# Designing a nanobody against a TipAS domain

The target is a bacterial protein containing a TipAS antibiotic-recognition domain. Its binding site is mostly helical, mixing aromatic and aliphatic side chains with polar and charged ones.

Target sequence: MNFEKEVKERWGNTEAYAEFNEKTKDYSKERFADINAGLEYIFRDFAELMQSGAEPISAEAQALVKKLQEYITENYYTCTDEILKGLGQMYVADDRLKDNIDKYADGTAEFVSKAIRIYCE

Starting nanobody: ELQLVESGGGLVQAGGSLTVSCAASGRISSNYIRGWSRQAPGKERELVAVISNRGRTNYADTVKGRFTISRDNAKNTLYLQMNSLKPEDTAMYYCAAINLLVGTPAYWGQGTQVTVSG

Here is the predicted structure of the unmutated complex.
Amino acid sequence: MNFEKEVKERWGNTEAYAEFNEKTKDYSKERFADINAGLEYIFRDFAELMQSGAEPISAEAQALVKKLQEYITENYYTCTDEILKGLGQMYVADDRLKDNIDKYADGTAEFVSKAIRIYCE
Amino acid sequence: ELQLVESGGGLVQAGGSLTVSCAASGRISSNYIRGWSRQAPGKERELVAVISNRGRTNYADTVKGRFTISRDNAKNTLYLQMNSLKPEDTAMYYCAAINLLVGTPAYWGQGTQVTVSG
């Protein structure tokens, strides 16, 4: 994965950037902190589910992927299946992001990536 | 909570140089990378430079070769060194923490104005 190309596509794309700016233009810093914390809690939920023995294809894992997609759409930008698929690929391709997601449990980023791929098929 | 405060903007003649700084209050999670964006009057914000946690940099084509992003982790401060400035570089410059989980800025400051005359 070419990290520089991915960064430009994600943050240089005026459509997603403009949608994010419009959606959040009136948010307080406290609102932003709550939204960001809620996103991180979803990744914690994935780790807990994985540790309980659930598989990425399980109904519970698939419901968490749906929750993730809806959370991003409500609070950030319209997260289509194609965008979600790309995010899932990035979670395991970017070592910084993989290491951070795995802070809750080793293998969490891989679990999420697989669950997203299944969801988007 | 993370707060980002930019400083160092000002008026500079075309061809000149300027360094802007961004102090961050609080720890920046590895879920974020740091960067600089800018917004010229009547235009959308554009991302001009980013730096990863491992120091890898990326620049918009319009500033490549002229701008250098760097950081001082001990001071929790991000820098943008701008050389060979042009009137079209005139903009409000914002530092940002970009949320890698969703690929968009999650935090940015109030900005610092850079005006390039001539």
């Amino acid at each position: 994965m070419n990290f520089e190309k991915e960064v430009k596509e994600r943050w240089g794309n005026t459509e997603a950037y403009a949608e994010f700016n419009e959606k959040t233009k009136d948010y307080s810093k406290e609102r932003f902190a709550d939204i960001n914390a809620g996103l991180e809690y979803i990744f914690r939920d994935f780790a807990e589910l994985m540790q309980s023995g659930a598989e990425p294809i399980s109904a519970e894992a698939q419901a968490l992927v749906k929750k993730l997609q809806e959370y991003i759409t409500e609070n950030y930008y319209t997260c289509t299946d194609e965008i979600l698929k790309g995010l899932g690929q990035m979670y395991v391709a970017d070592d910084r992001l993989k290491d951070n997601i795995d802070k809750y449990a080793d293998g969490t980023a891989e679990f999420v990536s697989k669950a997203i791929r299944i969801y988007c098929e | 909570e993370l707060q980002l405060v930019e400083s160092g903007g000002g008026l500079v003649q075309a061809g000149g140089s300027l360094t802007v700084s961004c102090a961050a209050s609080g720890r920046i999670s590895s879920n974020y990378i740091r960067g600089w964006s800018r917004q010229a009057p009547g235009k959308e914000r554009e991302l001009v430079a980013v730096i990863s946690n491992r120091g890898r940099t990326n620049y918009a084509d319009t500033v490549k070769g002229r701008f250098t992003i760097s950081r001082d982790n001990a001071k929790n401060t991000l820098y943008l060194q701008m050389n060979s400035l042009k009137p079209e570089d005139t903009a409000m410059y914002y530092c940002a923490a970009i949320n890698l989980l969703v690929g968009t800025p999650a935090y940015w400051g109030q900005g610092t104005q850079v005006t390039v005359s001539g």

None of these nanobodies was made or assayed, so every structure and outcome is a prediction. Residues are numbered sequentially along each chain, not by an antibody scheme. Each variant is built on the incumbent, the best design so far, and compared with it.

## CDR2 and CDR3 contacts

What does N53S do in CDR2? It is predicted to weaken binding. Binder Asn53 rests against target Arg96, and the shorter serine may lose that contact, but the variant cannot be placed reliably enough to tell.

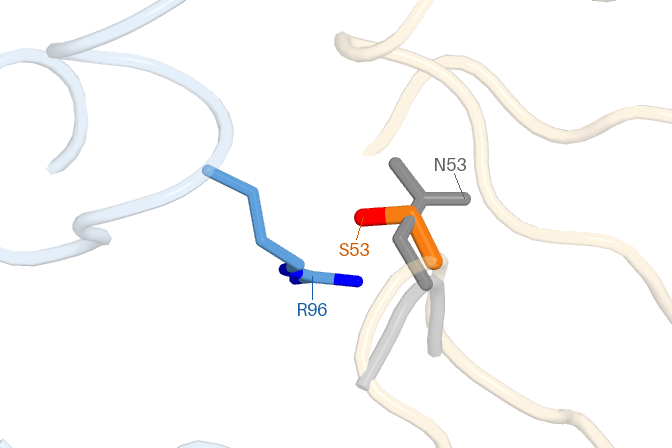
N53S overlaid on the earlier design's pose near target Arg96, with the old side chain gray, the new one orange and target residues blue. Dashes in these pictures mark polar contacts in a single prediction; the discussion ignores those that don't recur across predictions.

How does T104V fare in CDR3? It ranks about level and is not kept. Valine retains threonine's contacts with target Phe20 and Tyr77 and adds Tyr76, suggesting that the hydroxyl is dispensable on this aromatic surface.

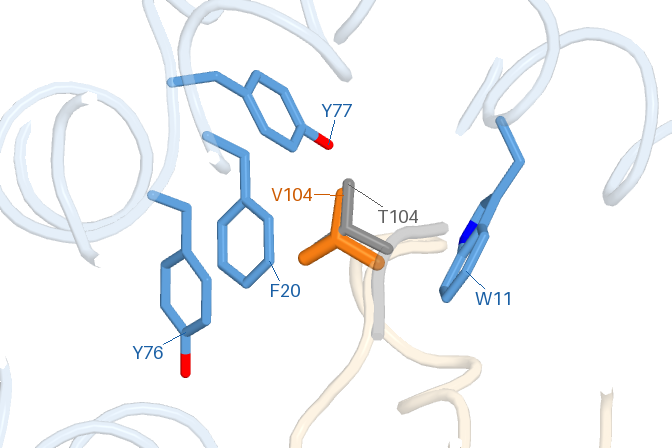
T104V among target Trp11, Phe20, Tyr76 and Tyr77.

What follows from L100E? It is expected to reduce affinity. Binder Leu100 lies against target Leu97, whereas the glutamate variant has no dependable placement. A charge probably suits this nonpolar contact poorly.

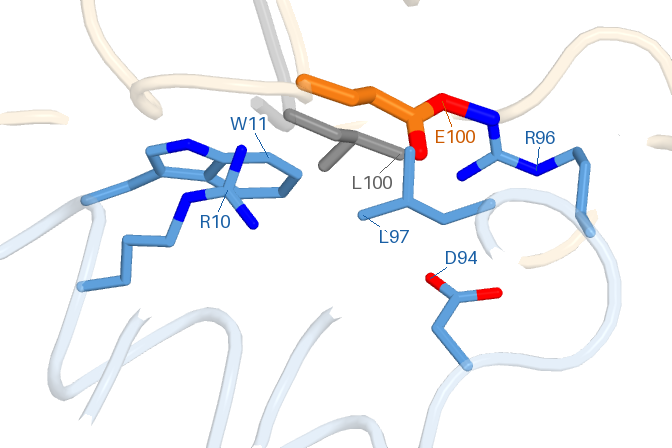
L100E near target Asp94, Arg96 and Leu97.

What about A106T? It is predicted to strengthen binding and becomes the incumbent. Alanine only grazes target Phe32 and Asn36, while threonine sits against the ring and hydrogen-bonds to the asparagine. Its methyl and hydroxyl groups seem to match this mixed pair of neighbors.

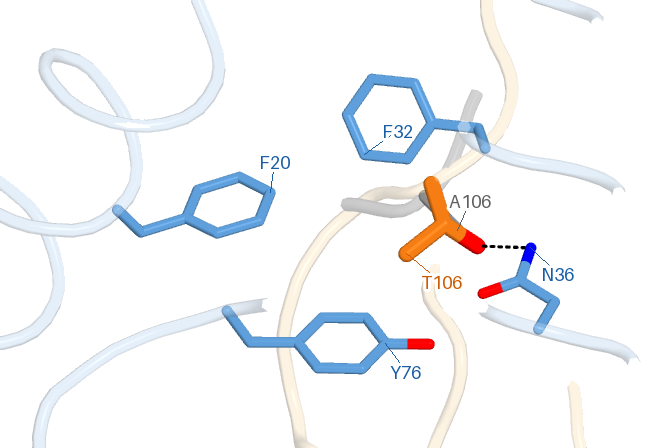
A106T beside target Phe32 and Asn36.

## The CDR3 tip and its surroundings

How does L101F compare? It ranks far lower. Phenylalanine keeps leucine's contacts with target Leu39, Phe43, Tyr91 and Ile101 and adds Leu97. However, binder Ser30 and Asn31 lose hydrogen bonds to target Arg96 and Asn100, respectively, so the ring may disturb neighboring CDR1.

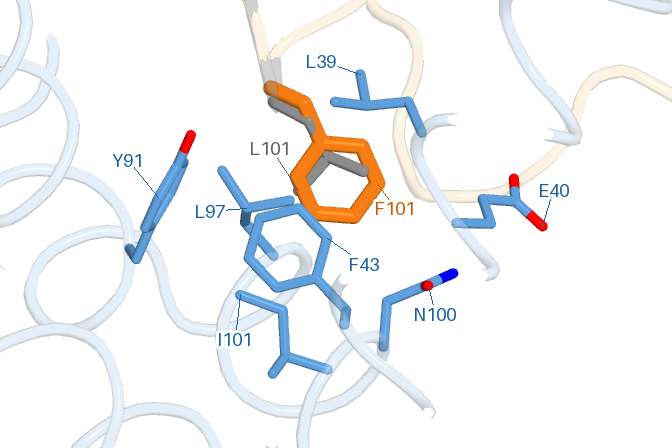
L101F among target Leu39, Phe43, Tyr91 and Leu97.

What happens with V102I/G103Y/T104I? The combination is expected to hurt. Both isoleucines preserve the old contacts, and tyrosine reaches target Phe3, Glu6, Arg10 and Met90. Glycine's backbone hydrogen bond to target Trp11 disappears, a plausible cost, though no single substitution can be blamed.

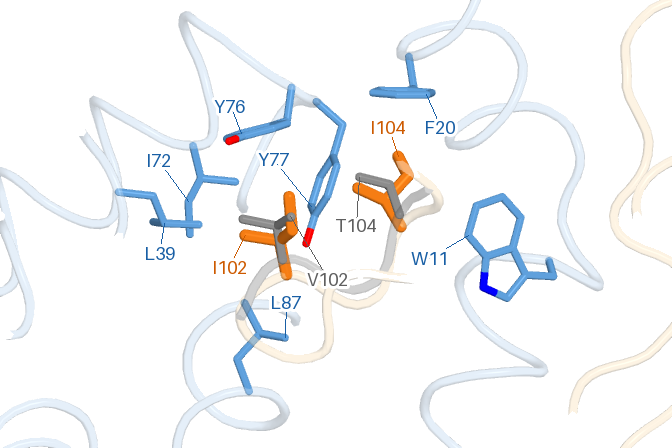
V102I and T104I near target Phe20, Ile72, Tyr76 and Tyr77.

Where does S30H/G103F/T106F stand? By the model, it is less likely to bind. Binder Phe103 meets target Leu87 and Met90, but the substituted positions give up their hydrogen bonds to target Arg96, Trp11 and Asn36, respectively. The added nonpolar contact apparently does not compensate.

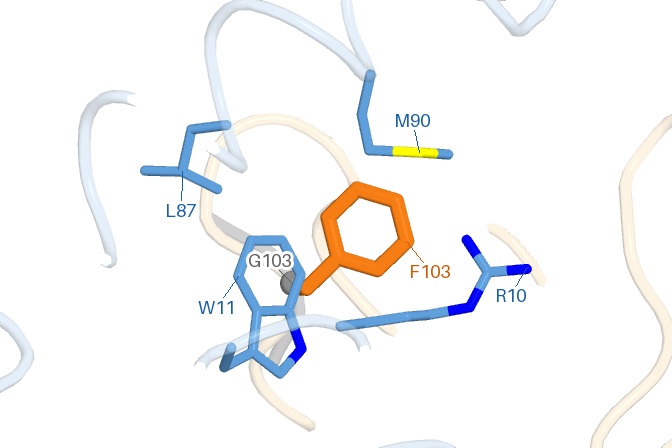
G103F near target Trp11, Leu87 and Met90.

## CDR2 and the target's amino-terminal helix

What is the effect of N58Y/T104V? Predicted binding is about unchanged, and the incumbent stays. Tyrosine trades asparagine's contacts with target Glu4 and Lys5 for Val7, keeping Lys8. Valine stays against target Phe20 and Tyr77 but leaves Trp11, so gains and losses may cancel.

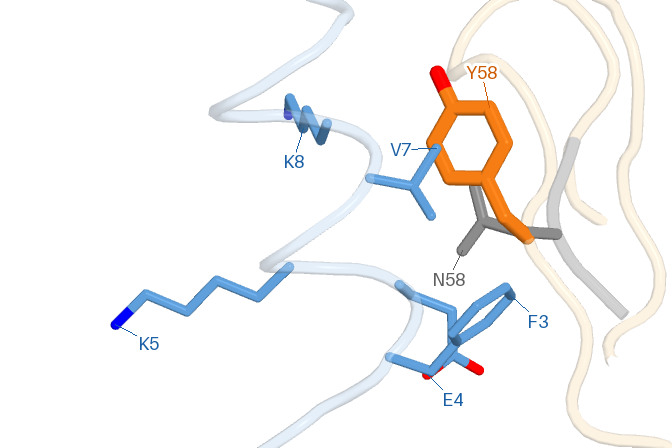
N58Y beside target Glu4, Lys5, Val7 and Lys8.

How does S52Y/L100E/V102Y fare? It is predicted to weaken binding greatly, and its position on the target is uncertain. In the incumbent, Ser52 hydrogen-bonds to target Glu4, Leu100 touches target Phe3 and Leu97, and Val102 nestles among target Leu39, Ile72 and Tyr76. L100E already ranks lower alone, but the tyrosines' share is unknown.

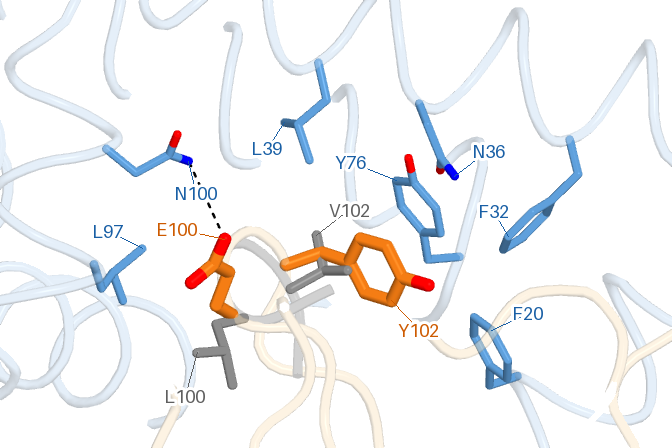
V102Y and L100E with target Leu39, Tyr76 and Leu97.

What does Y32F/R56I/T104V do? It is expected to enhance affinity, and all three substitutions are carried forward. Binder residue 32 still just brushes target Asn36, residue 56 still meets target Glu4, and residue 104 keeps its aromatic partners. Binder Pro105 gains contact with target Trp11, but the contacts otherwise leave the improvement unexplained.

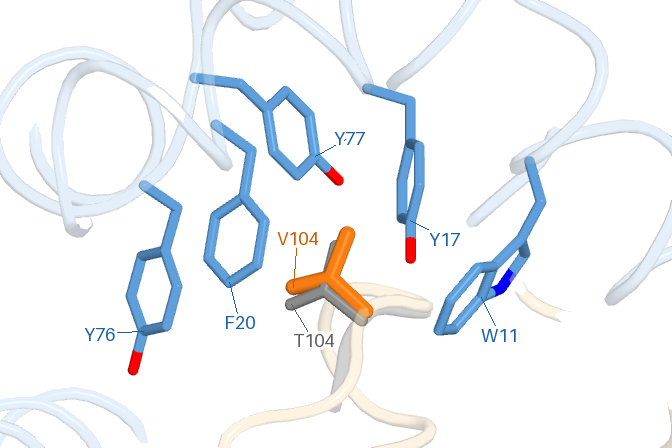
T104V among target Trp11, Phe20 and Tyr77.

## The hydrophobic patches around CDR3

What comes of N31H/S52R/L101T? The variant ranks lower. Histidine preserves asparagine's hydrogen bonds to target Glu40 and Asn100, while arginine exchanges serine's bond to target Glu4 for a salt bridge with Asp94. Threonine loses leucine's contact with target Ile101 and may fill that pocket less well, although its effect is not isolated.

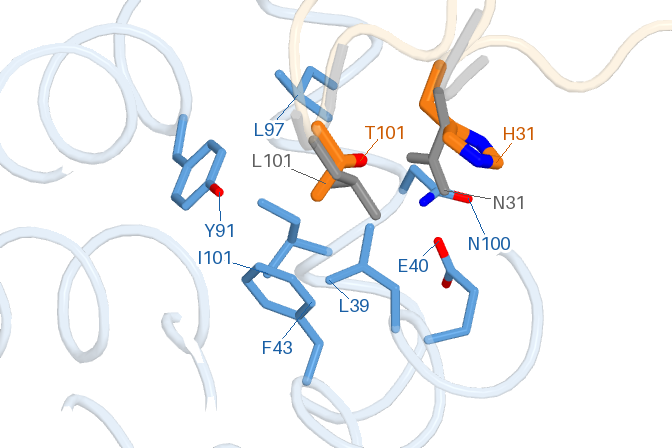
L101T and N31H near target Glu40, Phe43, Asn100 and Ile101.

And N99M/L101I? This pair is expected to reduce affinity sharply. Methionine touches target Asn36 and Leu39 but forfeits asparagine's hydrogen bond to Asn36. Isoleucine, branching closer to the backbone than leucine, no longer reaches target Ile101. Either loss could matter.

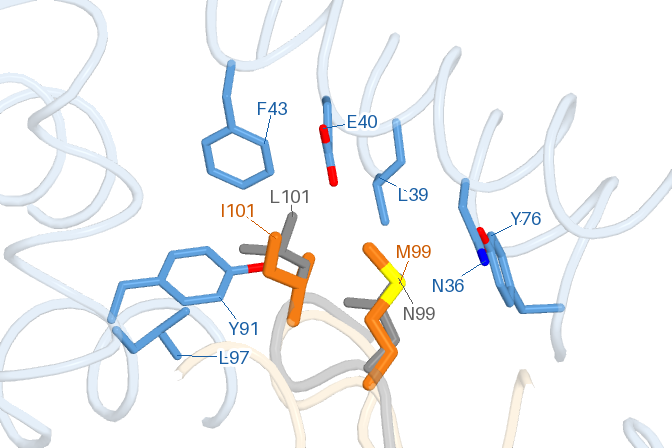
L101I and N99M near target Asn36, Leu39, Phe43 and Tyr91.

How does N58Y/G103M compare? It is predicted to strengthen binding and takes over as the incumbent. Methionine lies along target Glu6, Val7, Arg10, Leu87 and Met90 while keeping the backbone hydrogen bond to Trp11 that both aromatic replacements lose. Tyrosine drops a hydrogen bond to the target's Glu4 backbone and meets Val7 and Lys8. Methionine's flexibility may let it fill space without straining the loop, but the gain belongs to the pair.

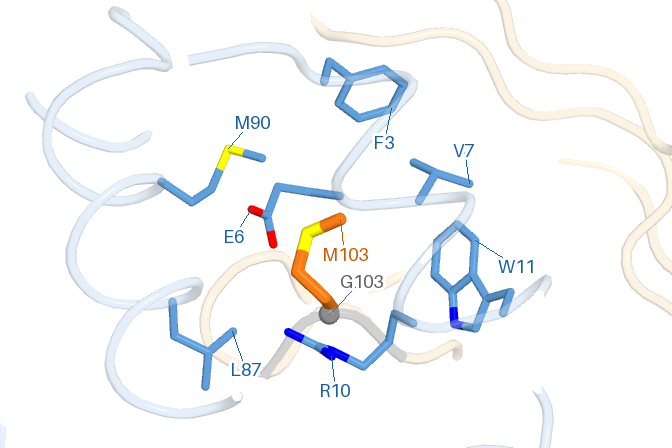
G103M among target Val7, Arg10, Trp11, Leu87 and Met90.

## The flanks of CDR3

What does L100R/T106S change? It is expected to hurt. Arginine keeps leucine's contact with target Leu97, adds Met90 and forms a salt bridge with Asp94. Serine still bonds to target Asn36 but leaves Phe32, and binder Met103 loses target Arg10 and Leu87. The lost packing may outweigh the new charge pair.

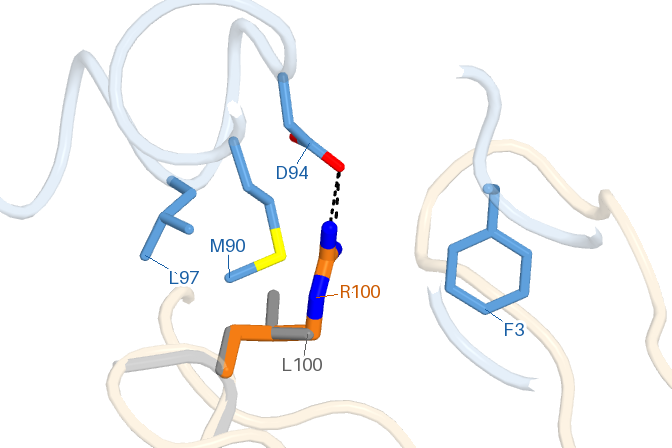
L100R near target Met90, Asp94 and Leu97.

Where does T106D rank? It ranks lower, although aspartate, like threonine, touches target Phe32 and hydrogen-bonds to Asn36. The contacts do not explain this, but partly burying a charge beside the ring could be costly.

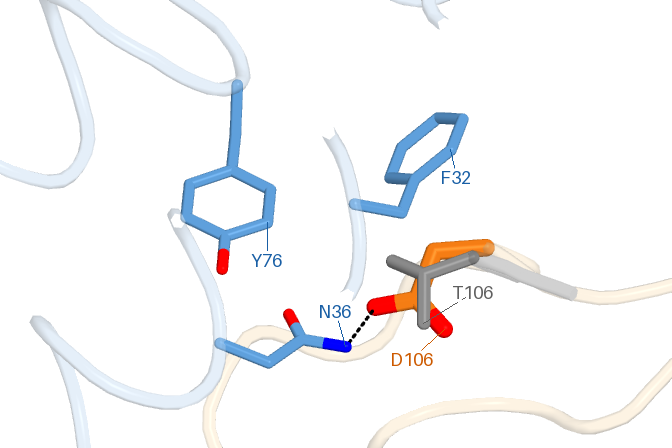
T106D beside target Phe32, Asn36 and Tyr76.

What happens with Y58W/T106Y? The model makes it far less likely to bind. Tryptophan keeps target Val7 and swaps Lys8 for Glu4, while binder Val50 loses target Trp11. Tyrosine retains threonine's partners and adds target Phe20. Bulk may be the problem, though these shifts hardly account for so large a drop.

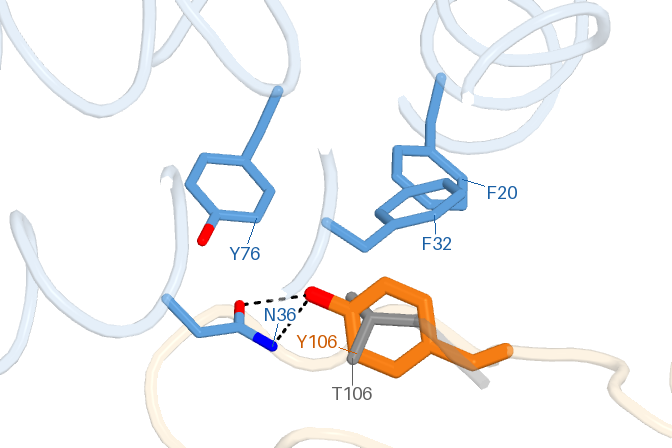
T106Y near target Phe20, Phe32 and Asn36.

## CDR1, CDR2 and neighboring contacts

How does S30A/L101Y fare? Expected affinity is about the same, so the incumbent stays. Alanine gives up serine's hydrogen bond to the target's Arg96 backbone, and binder Asn31 loses its bond to target Asn100. Tyrosine keeps most of leucine's contacts and hydrogen-bonds to target Glu40 and Asn100, which may explain why it is tolerated here while phenylalanine, in an earlier incumbent, is not.

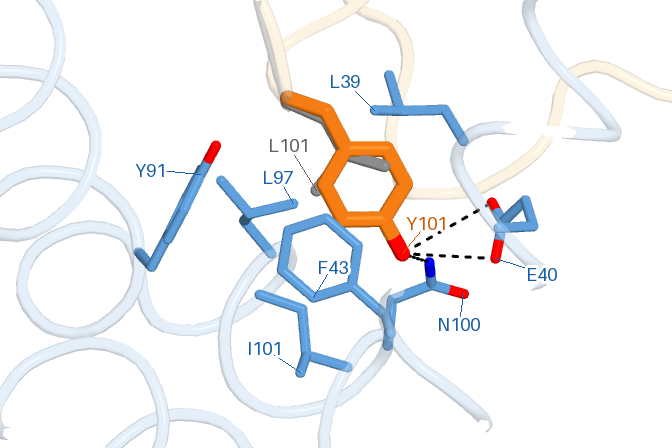
L101Y among target Leu39, Glu40, Phe43 and Asn100.

What about S30A/S52T? It ranks about level and is not adopted. Alanine loses the hydrogen bond but touches target Arg96 and Asn100, and threonine meets target Phe3 as serine does. The bond from binder Ser30 appears dispensable.

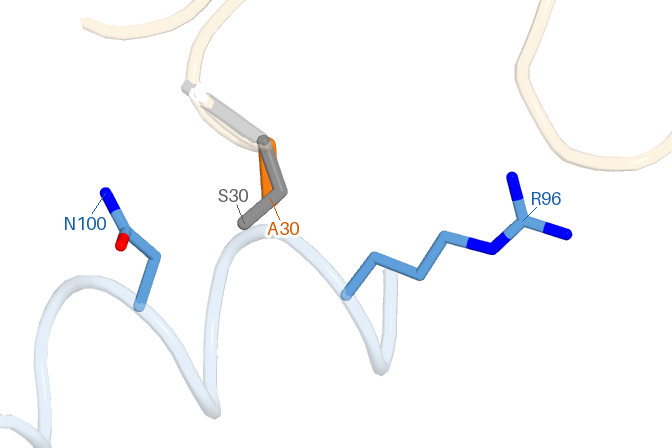
S30A beside target Arg96 and Asn100.

What does I56S do? It leaves predicted binding essentially unchanged and is not kept. Both side chains touch target Phe3, suggesting that this position does not need a large hydrophobic group.

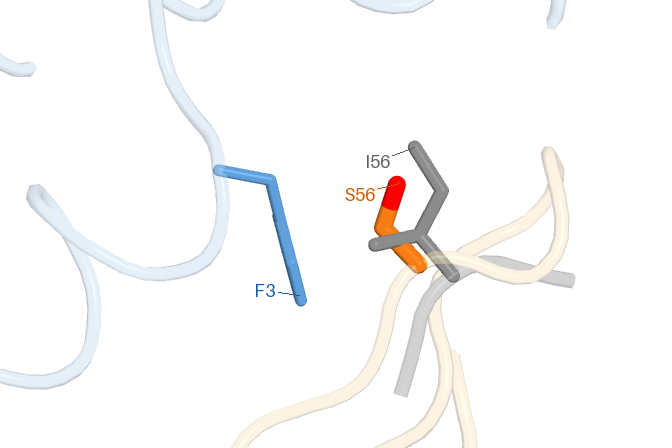
I56S beside target Phe3.

## The whole interface

The best design carries Y32F/R56I/N58Y/G103M/T104V/A106T. It ranks far higher than the starting nanobody, and its interface is predicted with confidence.

Final sequence: ELQLVESGGGLVQAGGSLTVSCAASGRISSNFIRGWSRQAPGKERELVAVISNRGITYYADTVKGRFTISRDNAKNTLYLQMNSLKPEDTAMYYCAAINLLVMVPTYWGQGTQVTVSG

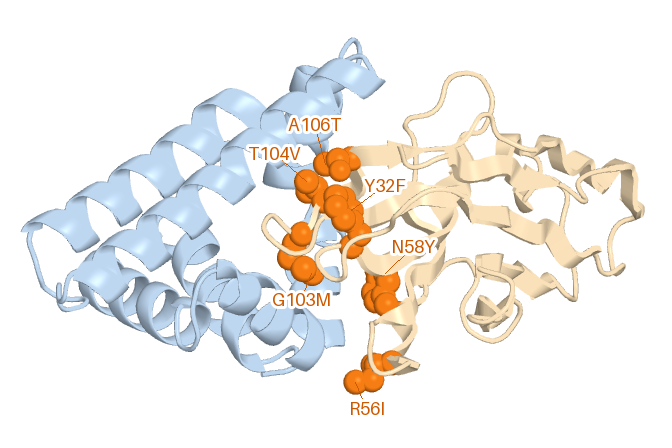
The final complex, with the target pale blue, the binder pale orange and side chains that differ from the start as orange spheres.

The predictions favor an interface carried by a nonpolar CDR3. Binder Leu100 meets target Leu97, Leu101 fills the pocket around target Phe43, and Val102 and Val104 cover target Tyr76 and Phe20. At binder position 103, flexible methionine adds contact while preserving the backbone bond to target Trp11. Small, neutral threonine suits position 106, touching target Phe32 and joining binder Asn99 in hydrogen-bonding to target Asn36.

Around this core, binder Asn31 bonds to target Glu40 and Asn100, and CDR2 covers target Phe3, Val7 and Lys8. Binder positions 30, 52 and 56 accept small side chains.

The predictions disfavor charge at binder positions 100 and 106, phenylalanine at 101 and serine at 53. With less certainty, because the evidence comes from combined substitutions, they also disfavor beta-branched residues at 101 and aromatic rings at 102, 103 and 106.